# Shaping a nanobody against a DUF861 domain-containing protein

The target is a DUF861 domain-containing protein from Alphaproteobacteria, possibly a single domain of it: MTETRLDYERDGTTYVGEWAADVGAWRVHYDEWEFCHVLEGVCELTPDGGAPQRYTAGDSFVIEPGFSGVWRVVEPMRKRFVVRIG

The starting binder is a nanobody of 122 residues: QVQLQESGGGLVQAGGSLRLSCAKSGRGFIVLKYGWFRQAPGKEREFVAAITWISGRANYADSVKGRFTILRDKGMNTAYLQMNSLEPEDTAVYYCAAILLSPSHNVVETFWGQGTQVTVSS

Co-folded model of the target and the binder:
């Protein structure tokens, strides 16, 4: 289960919000840019052909356009994010 | 699964008005932006208007500025295109498009409706 709340938008290209998810794993492909700041929980991002990258509360990271891989929620998590499209 | 359904197309005389609607179905997806595009026979699909969902800022193709207005109803998850002062050159299939944020990991996807015919007679 996931929940998303958007609370800011600028110019139709930049969106800020909060996302929460229970344990699970999904394949993802990003055409957009995303900054993430983990508020609670644990996730691992595994790029295709790469090693898992683990993030927990207090960590920040960027997902660059072109990323393909698996987003795994290891412990129920919540993050603040900035997404930029187009 | 997400579906966009257009309605409101039809036949109208030049100078007339039509209002198109685009309703989104599908749980979990969040609207970032709606757009309207159109395609006349033998031509490429062209941009008509777009509206950002949160702020409500609209932008338009030059050919429709002052005549068309894009509107949103956040409670109904519906976008509208109010088309006034229609000309025969506006005859086309009109497509709704939406940029949505998927419920899994903030993946951004573009969805298209099936289209609705607008015909403007002289």
């Amino acid at each position: 289960m996931t929940e998303t709340r958007l609370d800011y938008e600028r110019d139709g290209t930049t969106y800020v919000g909060e996302w929460a998810a229970d344990v699970g794993a999904w394949r993802v492909h990003y055409d957009e840019w995303e900054f993430c700041h983990v508020l609670e929980g644990v996730c691992e991002l595994t790029p295709d052909g790469g090693a898992p990258q683990r993030y927990t509360a207090g960590d920040s990271f960027v997902i660059e356009p072109g990323f393909s891989g698996v987003w795994r929620v290891v412990e129920p998590m919540r993050k603040r994010f900035v997404v930029r499209i187009g | 699964q997400v579906q966009l359904q257009e309605s409101g197309g039809g036949l109208v005389q030049a100078g007339g008005s039509l209002r198109l609607s685009c309703a989104k179905s599908g749980r979990g997806f969040i609207v970032l932006k709606y757009g309207w595009f159109r395609q006349a026979p033998g031509k490429e699909r062209e941009f008509v208007a777009a509206i950002t969902w949160i702020s409500g800022r609209a932008n338009y193709a030059d050919s429709v500025k002052g005549r068309f207005t894009i509107l949103r109803d956040k409670g109904m998850n519906t976008a509208y295109l109010q088309m006034n002062s229609l000309e025969p050159e506006d005859t086309a299939v009109y497509y709704c498009a939406a940029i949505l944020l998927s419920p899994s990991h903030n993946v951004v996807e573009t969805f298209w409706g099936q289209g609705t015919q607008v015909t403007v007679s002289s």

The site is mostly beta strand. The binder's CDR1 and CDR2 loops meet target residues from T4 to Y15, including the loop at G12. Its CDR3 spreads over target W19, W26, V28, Y30, E32, F81 and I85.

Every structure and outcome here is computed, and none has been measured. Each mutant is compared with the parent sequence, meaning the best design so far. Substitutions are always in the binder, and numbering runs sequentially along each chain, not by an antibody scheme.

## 1. L32F, S55E, I99M and V108A

What happens when all three loops change? Binder L32 packs on target Y15, S55 hydrogen-bonds to target E9, I99 touches target I85, and V108 touches target E32 and I85.

Prediction: The mutant scores below the parent sequence, with no reliable placement on the target. E55 might repel target E9, but the substitutions cannot be judged separately.

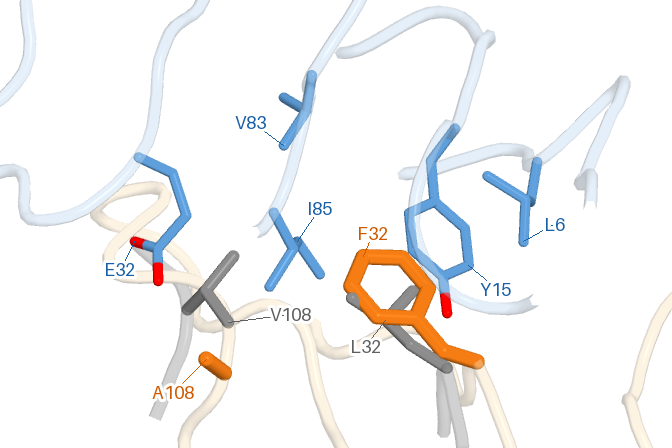
L32F and V108A near target Y15, E32 and I85, with old side chains gray, new ones orange and target residues blue. Only one of the repeated predictions is pictured each time, with dashes for its possible hydrogen bonds; the text goes by what most predictions agree on, which may be fewer bonds.

## 2. L32F

How does phenylalanine alone fare at this CDR1 position? Binder L32 lies against target Y15 and hydrogen-bonds to it through the backbone.

Prediction: L32F is predicted to weaken binding, and the model finds no dependable pose. A rigid ring may be too bulky for the space beside Y15.

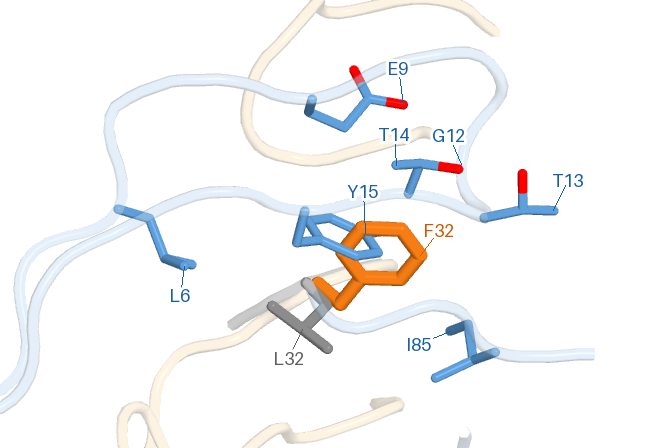
L32F, laid onto the earlier design's pose, near target L6, Y15 and I85.

## 3. L32I

Can an isomer of leucine take over the contact with target Y15?

Prediction: This mutant comes out behind, again without a trustworthy pose. Isoleucine matches leucine in size but branches nearer the backbone, so shape probably matters as well as bulk.

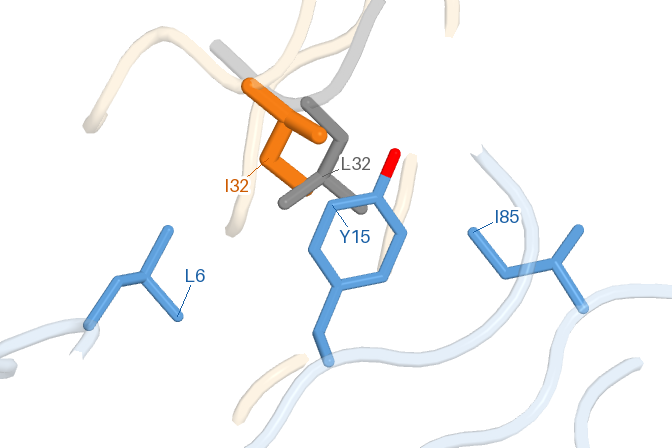
L32I near target L6, Y15 and I85.

## 4. I54M and L101M

What do two methionines do? In CDR2, I54 packs on target L6 and E9. In CDR3, L101 only grazes target T4, L6 and F81.

Prediction: The pair is predicted to improve binding and becomes the parent sequence. M54 adds target Y8, while M101 settles on target L6, F81 and V83. Binder N106 gains a hydrogen bond to target K79 and binder V107 reaches target Y30, though binder T52 eases off target E9. Flexible nonpolar chains may fill this surface better, but neither substitution is tested alone.

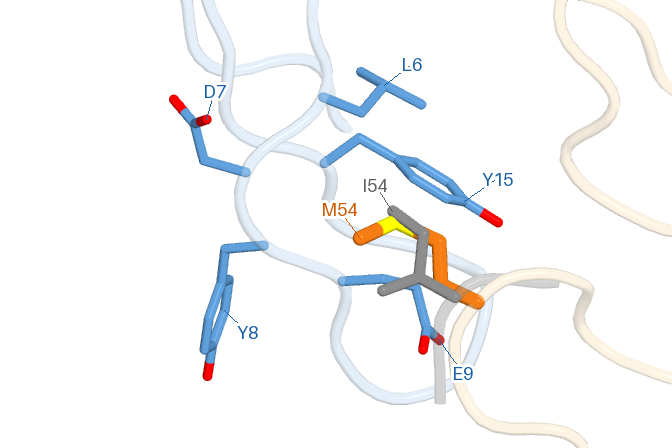
I54M beside target L6, Y8 and E9.

## 5. I30Q and S55D

How do more polar residues fare in CDR1 and CDR2? Binder I30 rests on target T4 and L6, and S55 now just brushes target E9.

Prediction: The mutant falls far behind, and its position on the target is uncertain. Glutamine may cover L6 poorly, aspartate may repel E9, or both.

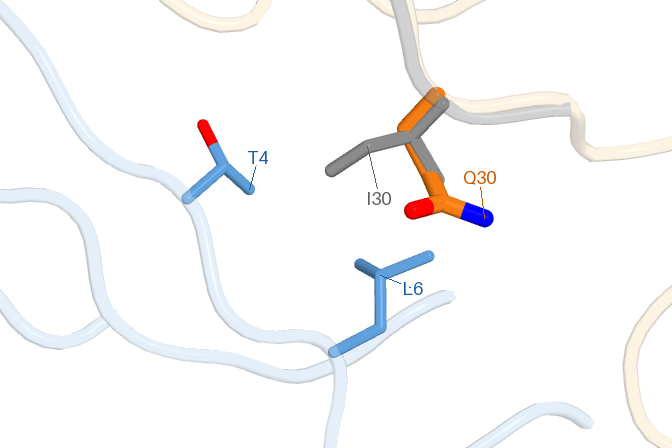
I30Q near target T4 and L6.

## 6. S55Y and S104Y

What if two serines become tyrosines? Binder S55 is at the fringe of target E9, and S104 in CDR3 touches target W26.

Prediction: The mutant scores about level with the parent sequence and is not kept. Y55 packs on E9 and Y104 on W26, while binder T52 and M54 pick up target E9 and D7, respectively. There seems to be room for both rings, but extra contact brings no net gain.

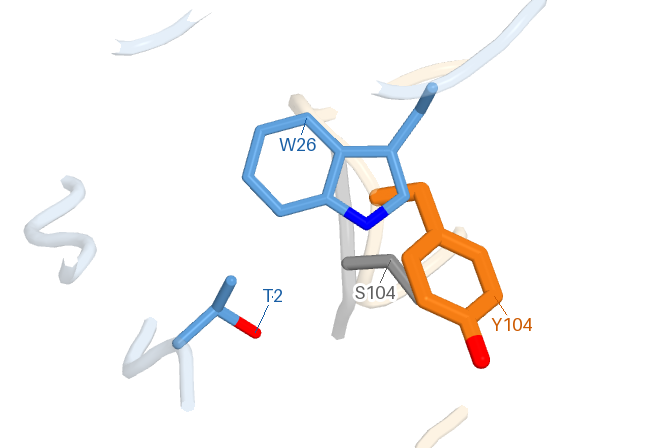
S104Y near target T2 and W26.

## 7. T52Y

Does a ring suit CDR2 position 52, where threonine only skims target E9 and G12?

Prediction: T52Y is predicted to impair binding. Tyrosine packs on target D11 and G12, while distant binder V107 loses target V28. The large ring may nudge the whole binder out of position.

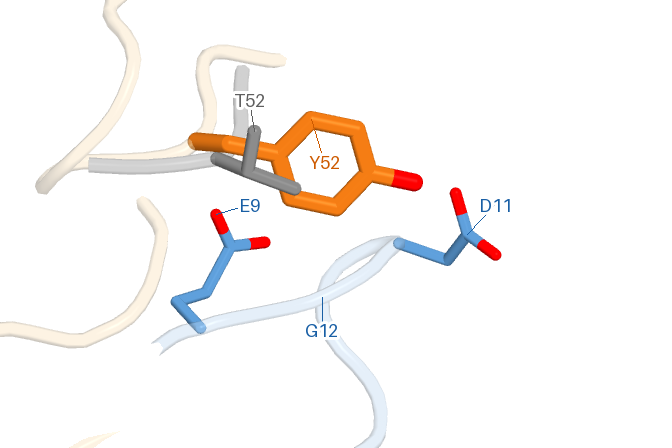
T52Y beside target E9, D11 and G12.

## 8. L32G, T52N, R57N and S104T

How does this combination fare? Binder L32 packs on target Y15 and S104 on target W26. Binder T52 lightly touches target E9 and G12, as R57 does target D11.

Prediction: It scores far below the parent sequence and yields no credible pose. Removing the side chain beside Y15 is a plausible cause, though the other substitutions may contribute.

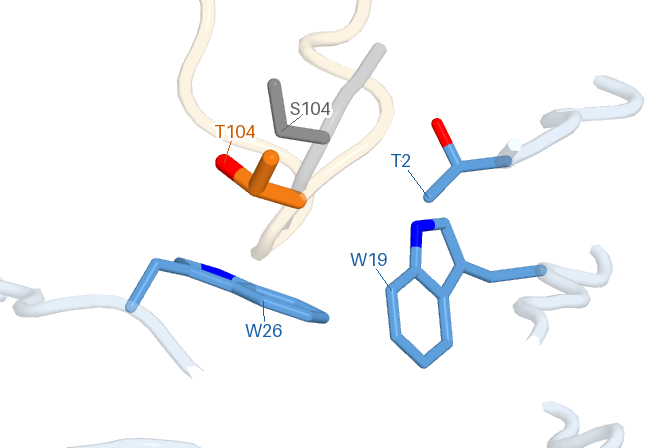
S104T near target T2, W19 and W26.

## 9. V107T

What does swapping a methyl for a hydroxyl do in CDR3, where V107 packs on target V28 and Y30?

Prediction: V107T comes out ahead and is carried forward. Threonine keeps Y30 but lets go of V28, and binder M54 gains target D7. These contacts do not clearly explain the improvement.

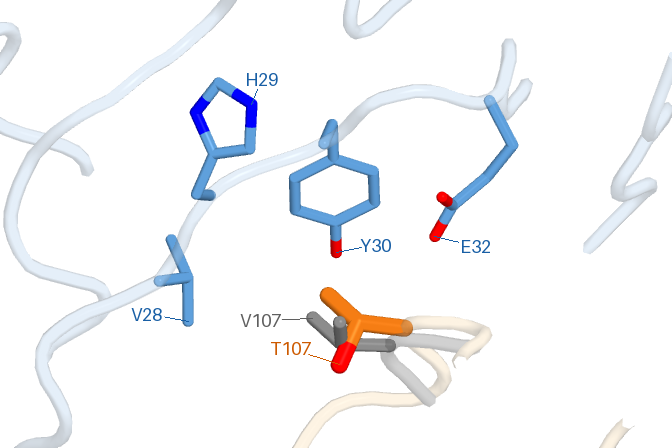
V107T near target V28, H29 and Y30.

## 10. T52E, S102H, S104R and T107S

What comes of a set that introduces charges? Binder T52 skims target E9 and G12, and S102 has no stable partner. Binder S104 touches target W26, and T107 touches target Y30.

Prediction: The set is predicted to weaken binding greatly. E52 lies near the like charge of target E9, and binder M54 loses target D7. R104 adds a backbone hydrogen bond to W26, S107 keeps Y30, and H102 finds no partner. Repulsion is the likeliest cause, though it is not isolated.

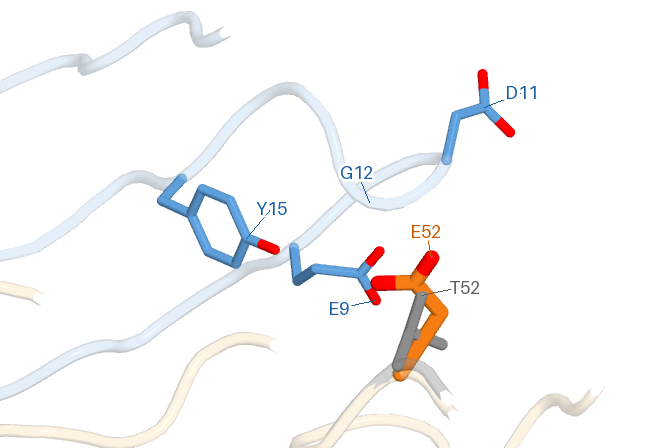
T52E beside target E9, D11 and G12.

## 11. M101K and S104N

How does CDR3 respond to a lysine and an asparagine? Binder M101 covers target L6, F81 and V83, and S104 lies on target W26.

Prediction: The mutant drops far below the parent sequence. K101 touches target T4 and F81 but leaves L6 and V83, and N104 hardly reaches W26. Binder N106 loses target T4 and F81, although new contacts form elsewhere. A charge probably suits this nonpolar patch poorly, but S104N may share the blame.

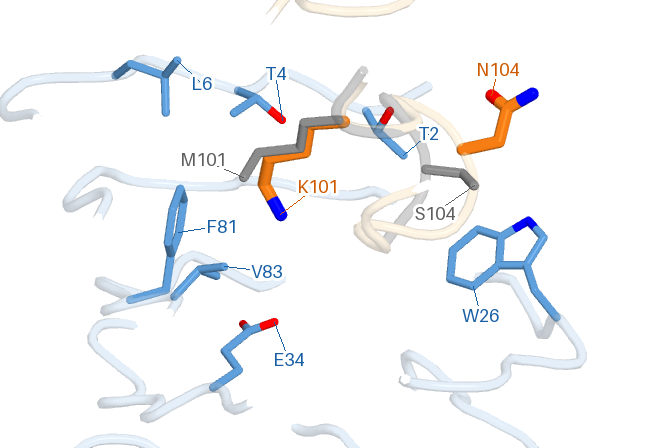
M101K and S104N near target L6, W26, F81 and V83.

## 12. I30V and S102N

What follows from shortening I30, which packs on target T4 and L6, while enlarging S102, which has no steady contact?

Prediction: This mutant comes out behind. V30 keeps both partners, N102 gains none, and binder N106 loses its hydrogen bond to target K79. Valine may pack less fully, but the contacts leave the cause open.

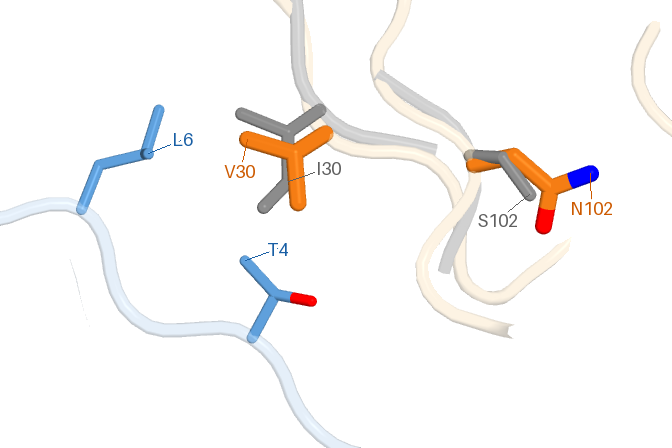
I30V and S102N, with target T4 and L6.

## 13. H105W

Does a larger ring suit CDR3 position 105, where histidine packs on target W26 and V28?

Prediction: H105W is predicted to impair binding severely. Tryptophan keeps both partners and has a backbone hydrogen bond to target Y30. Binder S55 bonds to target E9, while binder N106 loses its bond to target K79. The contacts hardly account for so large a drop, but the bulk may strain the loop.

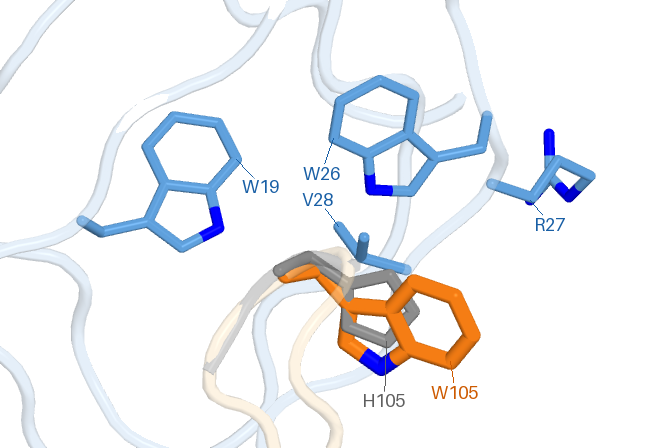
H105W among target W19, W26 and V28.

## 14. L32F

How does phenylalanine fare now that the parent sequence carries M54, M101 and T107? Binder L32 still packs on target Y15.

Prediction: The mutant scores far below it. F32 keeps Y15, bonds to it through the backbone and reaches target L6. Despite some new contacts elsewhere, binder M101 loses target L6 and V83, and binder N106 loses its bond to target T4. The ring appears to crowd M101 off its patch.

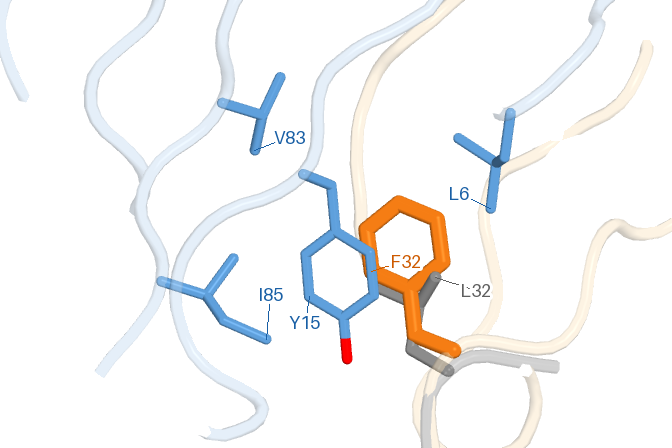
L32F near target L6, Y15 and V83.

## 15. T52I

What does isoleucine do where binder T52 makes only glancing contact with target E9 and G12?

Prediction: T52I is predicted to strengthen binding and joins the parent sequence. I52 packs on target E9, D11 and G12, and binder M54 gains target Y15. A medium nonpolar chain seems to fit this loop without tyrosine's bulk or glutamate's charge.

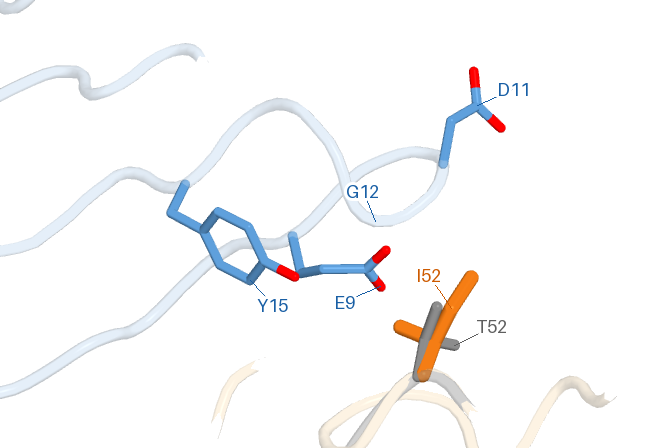
T52I beside target E9, D11 and G12.

## 16. P103V, S104E, H105T and T107M

What happens when much of the CDR3 tip is rewritten? The backbone of P103 bonds to target T2, and S104 touches target W26. Binder H105 packs on target W26 and V28 with a backbone bond to target Y30, which T107 also touches.

Prediction: The mutant comes out ahead, and all four substitutions are kept. V103 packs on target E3 and T4 and forms backbone hydrogen bonds to target T4 and W19. E104 hydrogen-bonds to W26 and, through the backbone, to W19. T105 preserves histidine's contacts, and M107 spans target V28, H29 and Y30. Binder N106 loses its bond to target K79, which thus looks dispensable. Replacing proline frees a backbone NH and may help the loop pair with the target, but the credit belongs to the group.

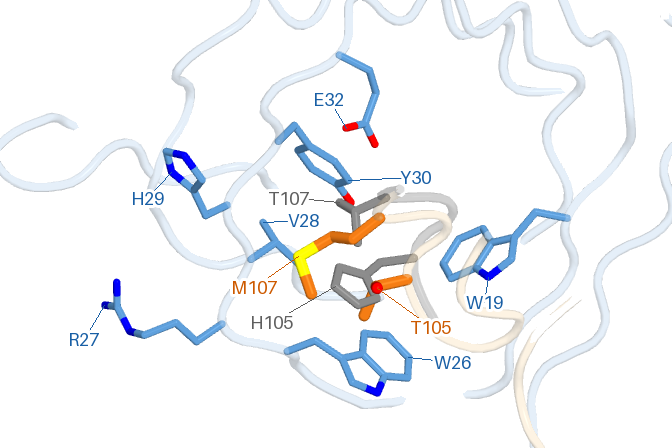
H105T and T107M near target W26, V28, H29 and Y30.

## 17. I30L, L32Y, S55T and S102P

How do these changes across the three loops fare? Binder I30 packs on target T4 and L6, and L32 packs on and bonds to target Y15. Binder S55 and S102 only brush target E9 and T4, respectively.

Prediction: The mutant lands far behind, with no convincing pose. Given the phenylalanine results, the ring at 32 is a natural suspect, though proline could also distort CDR3.

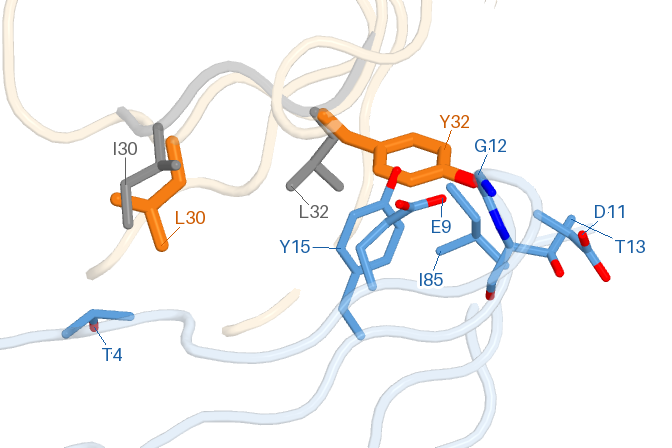
L32Y and I30L, laid onto the earlier design's pose, near target T4 and Y15.

## 18. M54Y

What does tyrosine do in place of binder M54, which spans target L6, D7, Y8, E9 and Y15?

Prediction: M54Y is predicted to weaken binding. Tyrosine hydrogen-bonds to the backbone of D7 and packs on D7 and E9, but gives up L6, Y8 and Y15. The new bond apparently cannot repay the lost nonpolar packing.

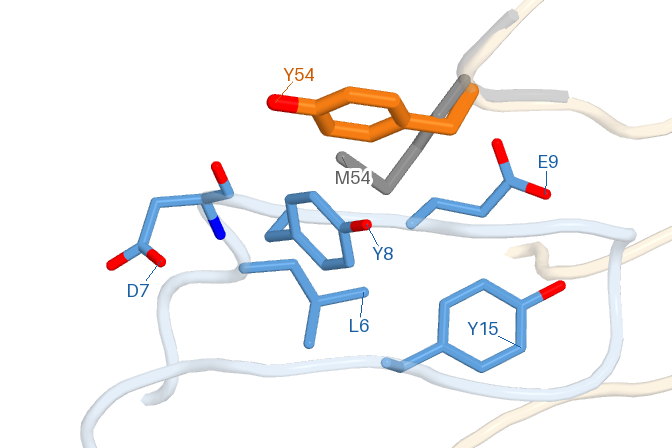
M54Y near target L6, D7, E9 and Y15.

## What this target wants from a binder

The best design comes from mutant 16 and carries T52I, I54M, L101M, P103V, S104E, H105T and V107M relative to the start. It scores far above the starting nanobody, with a confidently predicted interface.

Its sequence is: QVQLQESGGGLVQAGGSLRLSCAKSGRGFIVLKYGWFRQAPGKEREFVAAIIWMSGRANYADSVKGRFTILRDKGMNTAYLQMNSLEPEDTAVYYCAAILMSVETNMVETFWGQGTQVTVSS

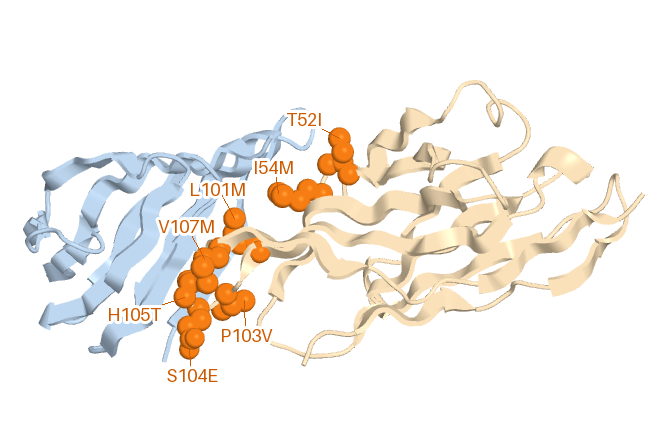
The whole final complex, with the target pale blue, the binder pale orange and side chains that differ from the start as orange spheres.

The predictions favor well-fitted nonpolar side chains around target L6 and Y15: isoleucine at binder 30, leucine at 32, and methionine at 54 and 101, the last also covering target F81 and V83. Position 32 looks especially strict, since every mutant that changes it falls behind. Against the target's E9 to G12 loop they favor isoleucine at 52, with binder R57 forming a salt bridge to target D11.

In CDR3, they favor V103, E104, T105 and M107 as a set, combining backbone hydrogen bonds to target T4, W19 and Y30 with packing on target W26 and V28. Binder I99, N106 and V108 complete the modelled interface at target I85, F81 and E32, though none is tested alone.

The predictions disfavor large rings at binder 32, 52, 54 and 105. Less certainly, because these come only in combinations, they disfavor acidic side chains near target E9 and lysine at 101. Added contacts are not enough, and a substitution seems to do best when it leaves the packing of its neighbors intact.